Interviewer: What is the target?

Designer: It is NP_4416A, a DNA-binding protein from Halobacteria, or possibly one domain of it.

Interviewer: The target sequence is: MSGEPTDEDLEELRKKKMEQLKEQGGEGQSEAAEAQRQQAEAQKKAILRKTLTDGARKRLNTVQMSKPQFGEKVEQQIVALAQSGRIQGKIDEEKMKELLQEMKPDSQSFDIKRR

The starting minibinder, of 77 residues, is: SREGERELIEMLKEKLDRAARNGDGSIDVFENIYILLVLLQAITDDEELRRMLRPLIDRAKRLIREKKAREEAEANQ

Predicted complex (target, then binder):
Amino acid sequence: MSGEPTDEDLEELRKKKMEQLKEQGGEGQSEAAEAQRQQAEAQKKAILRKTLTDGARKRLNTVQMSKPQFGEKVEQQIVALAQSGRIQGKIDEEKMKELLQEMKPDSQSFDIKRR
Amino acid sequence: SREGERELIEMLKEKLDRAARNGDGSIDVFENIYILLVLLQAITDDEELRRMLRPLIDRAKRLIREKKAREEAEANQ
Repeated sequence: MSGEPTDEDLEELRKKKMEQLKEQGGEGQSEAAEAQRQQAEAQKKAILRKTLTDGARKRLNTVQMSKPQFGEKVEQQIVALAQSGRIQGKIDEEKMKELLQEMKPDSQSFDIKRR
Repeated sequence: SREGERELIEMLKEKLDRAARNGDGSIDVFENIYILLVLLQAITDDEELRRMLRPLIDRAKRLIREKKAREEAEANQ
């Protein structure tokens, strides 16, 4: 067998082909989607900074640690509300606490005191 | 503004009515509307708007509970 580029070039070429095949298997379109996702994430963070006080944001982050899907939904709706242009003002820590308590999901609980 | 908040409340009510009427509203749709209603209640200082929001919030919460119960029953079939 010919040993023309048998050193680092061959090993590097093989790695590039493996990664290229993974990316061509769907990640070429995923690169555009990932860039869009990163831009949307940055825009979301900017809107949240304008809409939430630091205390409100910290409370939401705490909820996201334990219930990430729920926290993401709340973030998305805050952004949607802010982008509607129909509201003014910020959500402070007390308002965030109250709205999170109002929306407290019924999780799996053995507590039957209320019944 | 108060006028902008009222318009949003009316829009959310319409979306809730439509989702409930179609029968194919997902739990995600109801939850998104519910969260927006609760956020608006936290933001507004207008007592009339708060009175409008409370029944919508309660209805959305009830629809979410009913939809979850229905989907659990269907999954157990």

Where is the site?

Designer: It is a mostly helical surface, with a hydrophobic patch formed by the target's Val74, Ile78, Leu81, Ile87, Ile91, Leu99 and Met103. Polar residues, including Lys73, Gln77, Arg86 and Glu102, line its rim. The binder lays helix 2 across the patch, while helix 1 meets Arg86 and helix 3 meets Glu102. All the structures and binding outcomes here come from computation, not measurement.

Interviewer: Each variant is compared with its parent, the best design so far. What does Arg54Lys/Arg65Trp do to the starting binder?

Designer: Predicted affinity falls sharply. In helix 3 of the parent, Arg54 forms a salt bridge with the target's Glu102, while Arg65 has no lasting contact. Lysine keeps the charge but has less reach, and tryptophan adds bulk. The variant cannot be placed reliably, so either could be responsible.

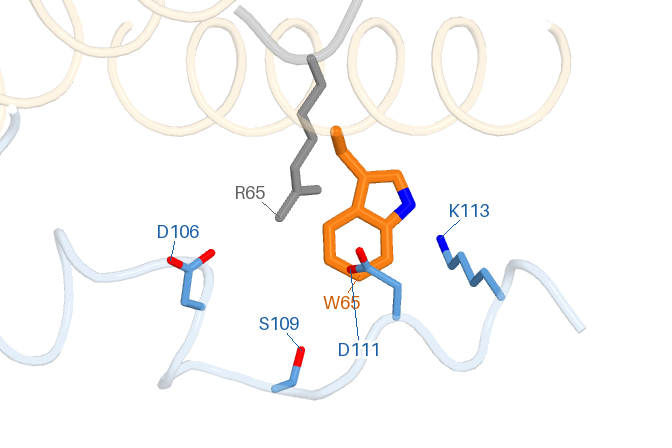
Arg65Trp with target Asp106, Ser109, Asp111 and Lys113, showing the old side chain in gray, the new in orange and the target's residues in blue. Throughout, dashed lines are the polar contacts of just the one model drawn; the text goes by what most predictions agree on, which may be fewer bonds.

Interviewer: And Leu39Tyr/Arg54Lys?

Designer: It is a much poorer predicted binder, again without a dependable pose. The binder's Leu39, in helix 2, nestles among the target's Gln77, Ile78, Leu81 and Leu99. A large ring with a hydroxyl may not fit there, but the change at 54 clouds that inference.

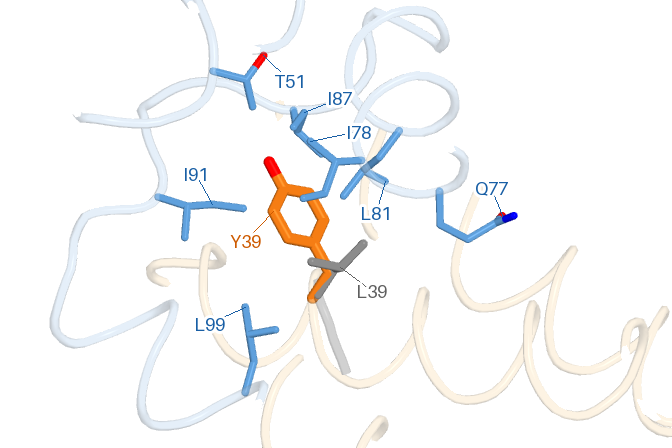
Leu39Tyr laid onto the parent's pose, with target Gln77, Ile78, Leu81 and Leu99 among the residues drawn.

Interviewer: What about Asn32His/Leu36Lys, both in helix 2?

Designer: The pair is predicted to be tolerated, and the parent stays. Histidine gives up the hydrogen bond from Asn32 to the target's Gln77 but rests against Gln77 and Lys73. Lys36 touches Gln77 and Leu81 as leucine does, presumably because its long carbon chain can stand in for a hydrophobic side chain.

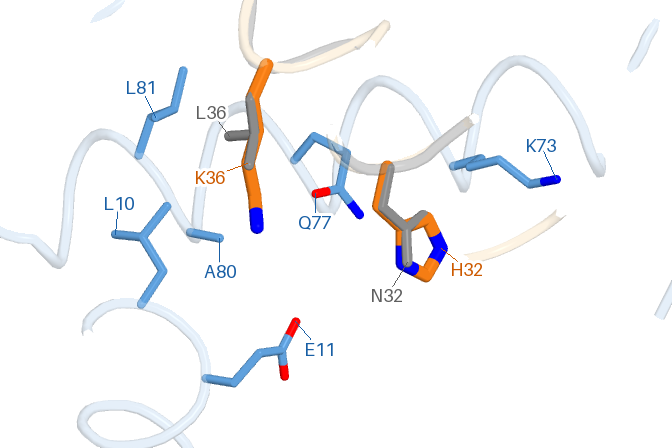
Asn32His/Leu36Lys, with the parent laid onto the new pose, near target Lys73, Gln77, Ala80 and Leu81.

Interviewer: How does Glu7Met/Leu8Ile fare in helix 1?

Designer: Computed binding goes down steeply. Both original residues engage the target's Arg86, Glu7 through a salt bridge and Leu8 by lying against it. Methionine cannot pair with that charge, and isoleucine branches closer to the backbone. Losing the salt bridge is a plausible cause, but there is no trustworthy pose to check.

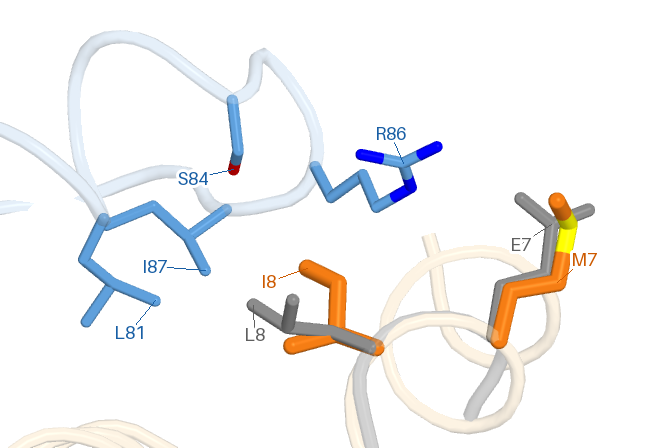
Glu7Met/Leu8Ile laid onto the parent's pose, with target Leu81, Ser84, Arg86 and Ile87.

Interviewer: And Met11Asp/Arg54Tyr?

Designer: That is predicted to be very damaging. Met11, in helix 1, only grazes the target's Arg86, so an acid there seems reasonable, though aspartate is short and a poor helix former. Tyrosine at 54 removes the charge that pairs with Glu102. The complex is too uncertain to separate these effects.

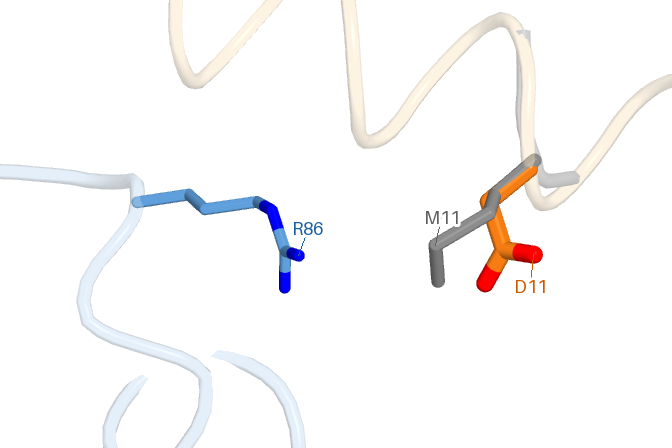
Met11Asp laid onto the parent's pose, beside target Arg86.

Interviewer: What happens with Asp28Ser/Tyr34Gly in helix 2?

Designer: Predicted affinity holds about level, so neither is kept. Ser28 replaces a salt bridge to the target's Lys73 with a hydrogen bond. Tyr34 donates a hydrogen bond to the Glu102 backbone and covers Met103, whereas glycine merely brushes Met103. The binder shifts, losing the bonds from Ser1 and Glu7 to Arg86 but gaining contacts with Lys95 and Glu102, which may compensate.

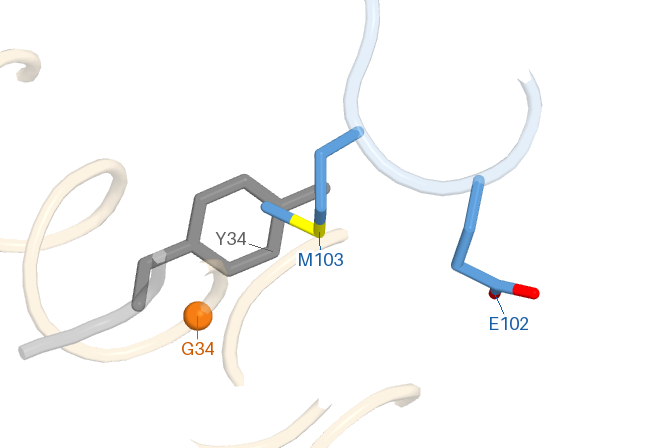
Tyr34Gly with target Glu102 and Met103.

Interviewer: And Leu36Ser/Arg65Tyr?

Designer: Computed binding is essentially unchanged, and the parent remains. Ser36 trades leucine's packing against the target's Gln77 and Leu81 for a hydrogen bond to Gln77. Tyr65 reaches the target's Phe110, while the binder's Ser1 loses its backbone bond to Arg86. The gains and losses may cancel.

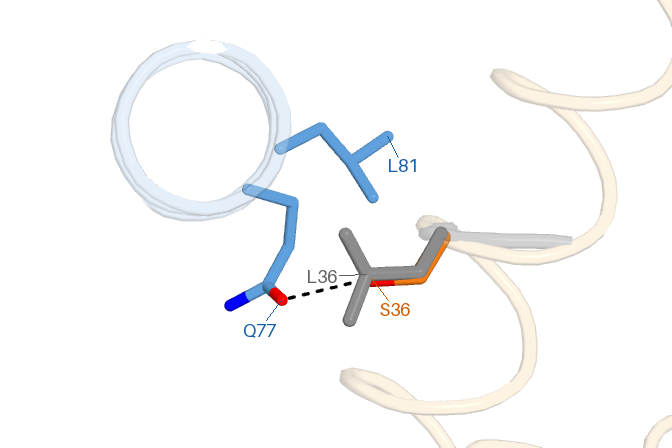
Leu36Ser with target Gln77 and Leu81.

Interviewer: What does Glu5Phe/Arg54Glu do?

Designer: Predicted affinity drops a long way, and no convincing pose emerges. Glu5, in helix 1, has only glancing contact with the target's Arg86 and Ile87, and phenylalanine puts an uncharged ring there. Glu54 would face the target's Glu102 with a like charge, so repulsion is one possible cause.

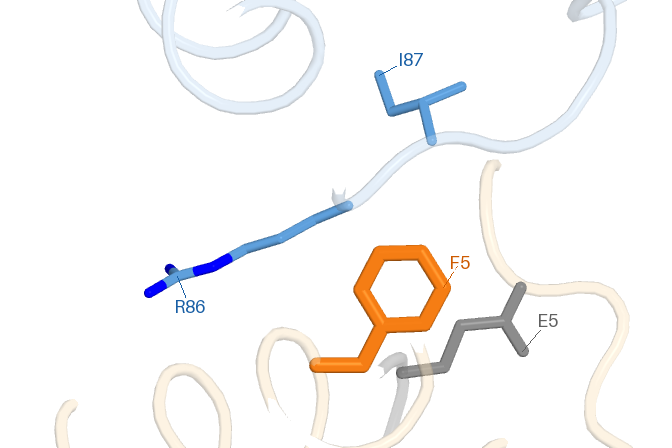
Glu5Phe with target Arg86 and Ile87.

Interviewer: How about Gly4Lys/Arg54His?

Designer: This is a far poorer predicted binder, and its placement is unresolved. Gly4, in helix 1, just skims the target's Arg86, which lysine might crowd or repel. Histidine is shorter than arginine and mostly neutral, a weak partner for Glu102. Every replacement of Arg54 accompanies a large predicted loss, suggesting that it matters, although each comes with a second substitution.

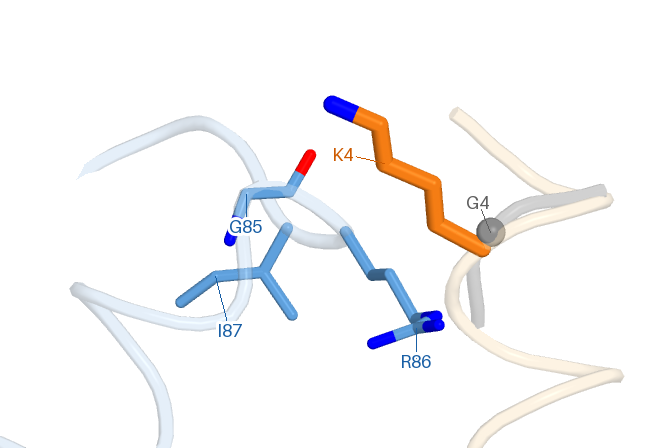
Gly4Lys laid onto the parent's pose, with target Gly85, Arg86 and Ile87.

Interviewer: And Asp28Trp/Val38Ile in helix 2?

Designer: They are predicted to be strongly damaging. Trp28 forfeits the salt bridge to the target's Lys73 and finds no other partner. Ile38 meets Leu99, Glu102 and Met103, just as valine does. Since serine at 28 keeps a bond to Lys73 in a tolerated variant, I suspect the tryptophan, though crowding at 38 remains possible.

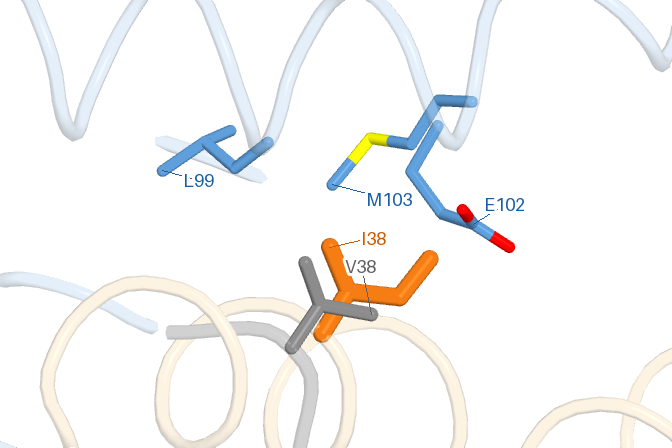
Val38Ile with target Leu99, Glu102 and Met103.

Interviewer: What comes of Glu31Ala/Leu36Ile?

Designer: Computed binding goes down. Ala31, in helix 2, loses another salt bridge to the target's Lys73, although the binder's Asn32 picks up a hydrogen bond to that lysine. Ile36 keeps Gln77 but loses Leu81. Serine at 36 also loses Leu81 in a tolerated variant, which hints that the missing acid costs more.

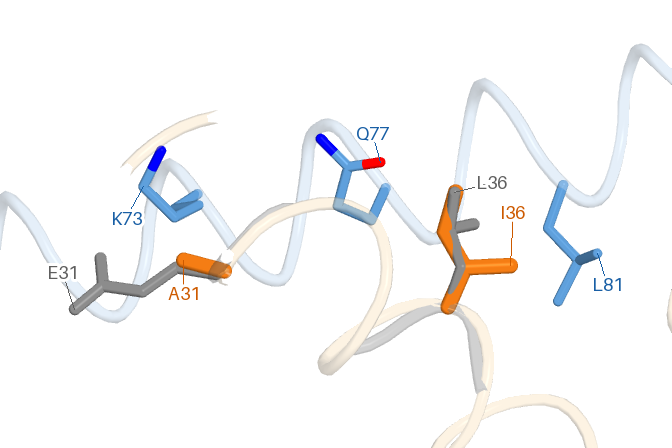
Glu31Ala/Leu36Ile with target Lys73, Gln77 and Leu81.

Interviewer: And Leu39Ile/Ile43Leu, also in helix 2?

Designer: The exchange is predicted to be tolerated, but is not carried forward. Ile39 keeps leucine's neighbours, and Leu43 adds the target's Gly89 and Lys90 to its contacts with Ile87 and Ile91. Meanwhile the binder's Arg50 approaches the like-charged Lys95, and Asn32 no longer lies snugly against Gln77. Similar aliphatic shapes seem to suit both positions.

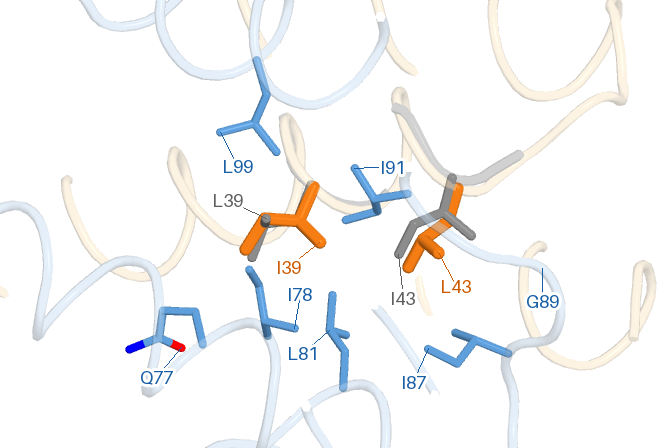
Leu39Ile/Ile43Leu, with the parent laid onto the new pose, near target Ile78, Leu81, Ile87, Ile91 and Leu99.

Interviewer: What about Met11Glu/Leu36Lys?

Designer: Predicted affinity rises, and this becomes the parent. Glu11 turns a marginal contact with the target's Arg86 into a salt bridge, while Lys36 preserves the contacts with Gln77 and Leu81. Lys36 also appears in a neutral variant, so the new charge pair is the likelier cause, though it is not isolated. The predicted loss with aspartate at 11 could reflect its shorter reach or the accompanying Arg54Tyr.

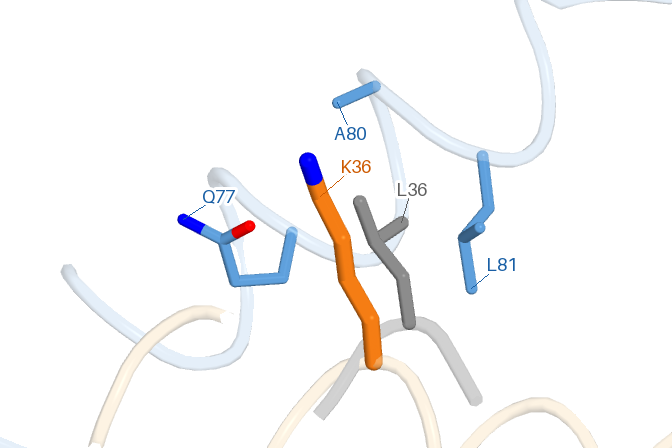
Leu36Lys with target Gln77, Ala80 and Leu81.

Interviewer: And Tyr34Ala/Ala42Leu in helix 2?

Designer: The pair is predicted to be advantageous, and both are carried forward. Ala42 touches only the target's Leu99, whereas leucine also reaches Lys95 and Glu98, probably filling spare room. Ala34 gives up the hydrogen bond to Glu102 but still meets Met103, and alanine favors a helix. Elsewhere, the binder's Asn32 gains contact with Lys73 and Val38 loses Met103. Either substitution could contribute.

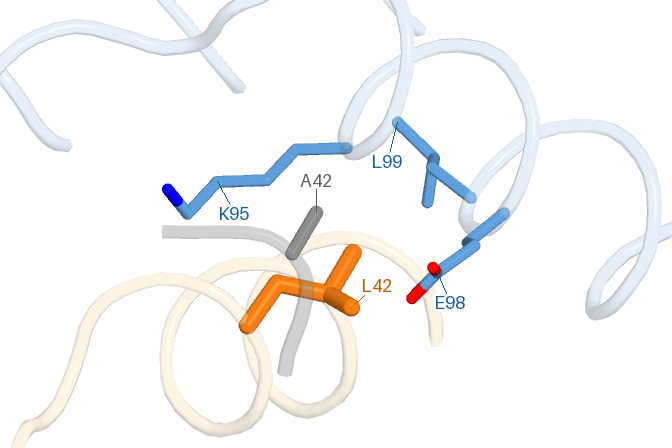
Ala42Leu with target Lys95, Glu98 and Leu99.

Interviewer: How does Glu5Leu/Lys61Ala fare?

Designer: Computed binding goes down heavily, so the parent stays. Lys61, in helix 3, holds the target's Glu102 through a salt bridge and a hydrogen bond to its backbone, and alanine does neither. Leu5 settles against Arg86, but the binder shifts and its Ile43 loses the target's Ile91. The missing lysine anchor is a likely explanation, though the leucine may share the blame.

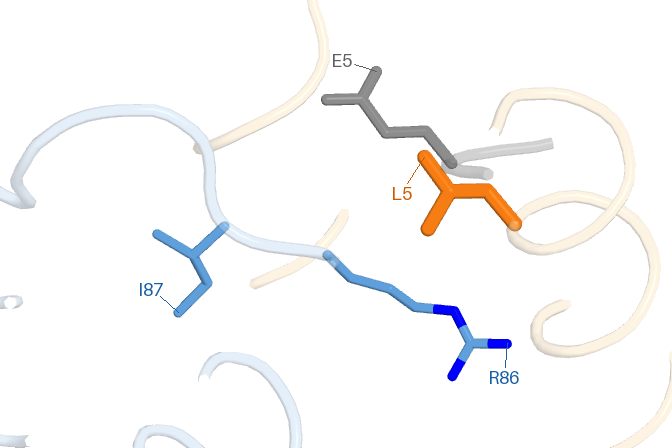
Glu5Leu with target Arg86 and Ile87.

Interviewer: And Gly25Ala/Leu39Ile?

Designer: It is a better predicted binder and replaces the parent. Position 25, in a binder loop, stays clear of the target with either residue. Ile39 retains the target's Ile78, Leu81 and Leu99 but loses Gln77, while Asn32 loses Lys73 and Ile43 loses Ile91. These contacts do not explain the gain. Alanine might stiffen the loop, but that is conjecture.

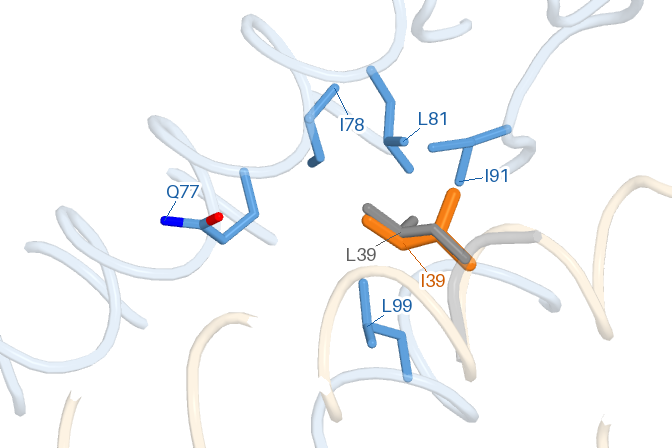
Leu39Ile with target Gln77, Ile78, Leu81, Ile91 and Leu99.

Interviewer: Which design is best overall?

Designer: That one, carrying Met11Glu/Gly25Ala/Tyr34Ala/Leu36Lys/Leu39Ile/Ala42Leu. It is a far better predicted binder than the start, with a confidently modelled interface.

Its sequence is: SREGERELIEELKEKLDRAARNGDASIDVFENIAIKLVILQLITDDEELRRMLRPLIDRAKRLIREKKAREEAEANQ

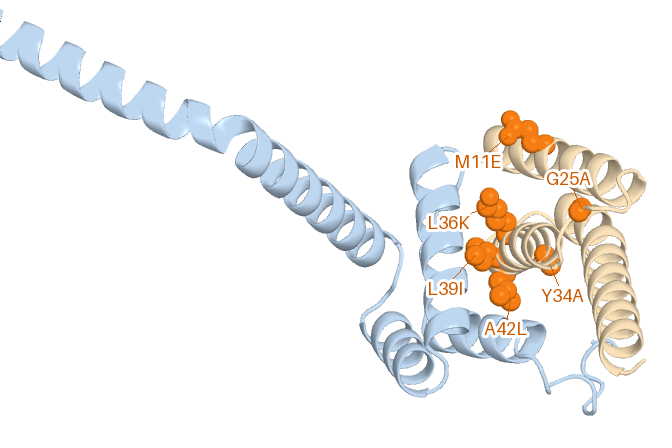
The whole final complex, with the target pale blue, the binder pale orange and side chains that differ from the start as orange spheres.

Interviewer: So what does this target want from a binder?

Designer: The predictions favor an aliphatic face on helix 2, with the binder's Ile35, Val38, Ile39, Leu42 and Ile43 covering the hydrophobic patch. Position 34 can be small, and Asn32 and Lys36 offer hydrogen bonds to the target's Gln77.

Around that face, they favor complementary charges: Glu7 and Glu11 for the target's Arg86, Asp28 and Glu31 for its Lys73, and Lys61 for its Glu102. Arg54 also looks worth keeping, although its salt bridge is not among the final design's contacts.

They disfavor stripping away those charges without a replacement bond and, more tentatively, putting large aromatic rings at 28 or 39. Because the substitutions come in pairs, this overall pattern is firmer than the case for any single residue.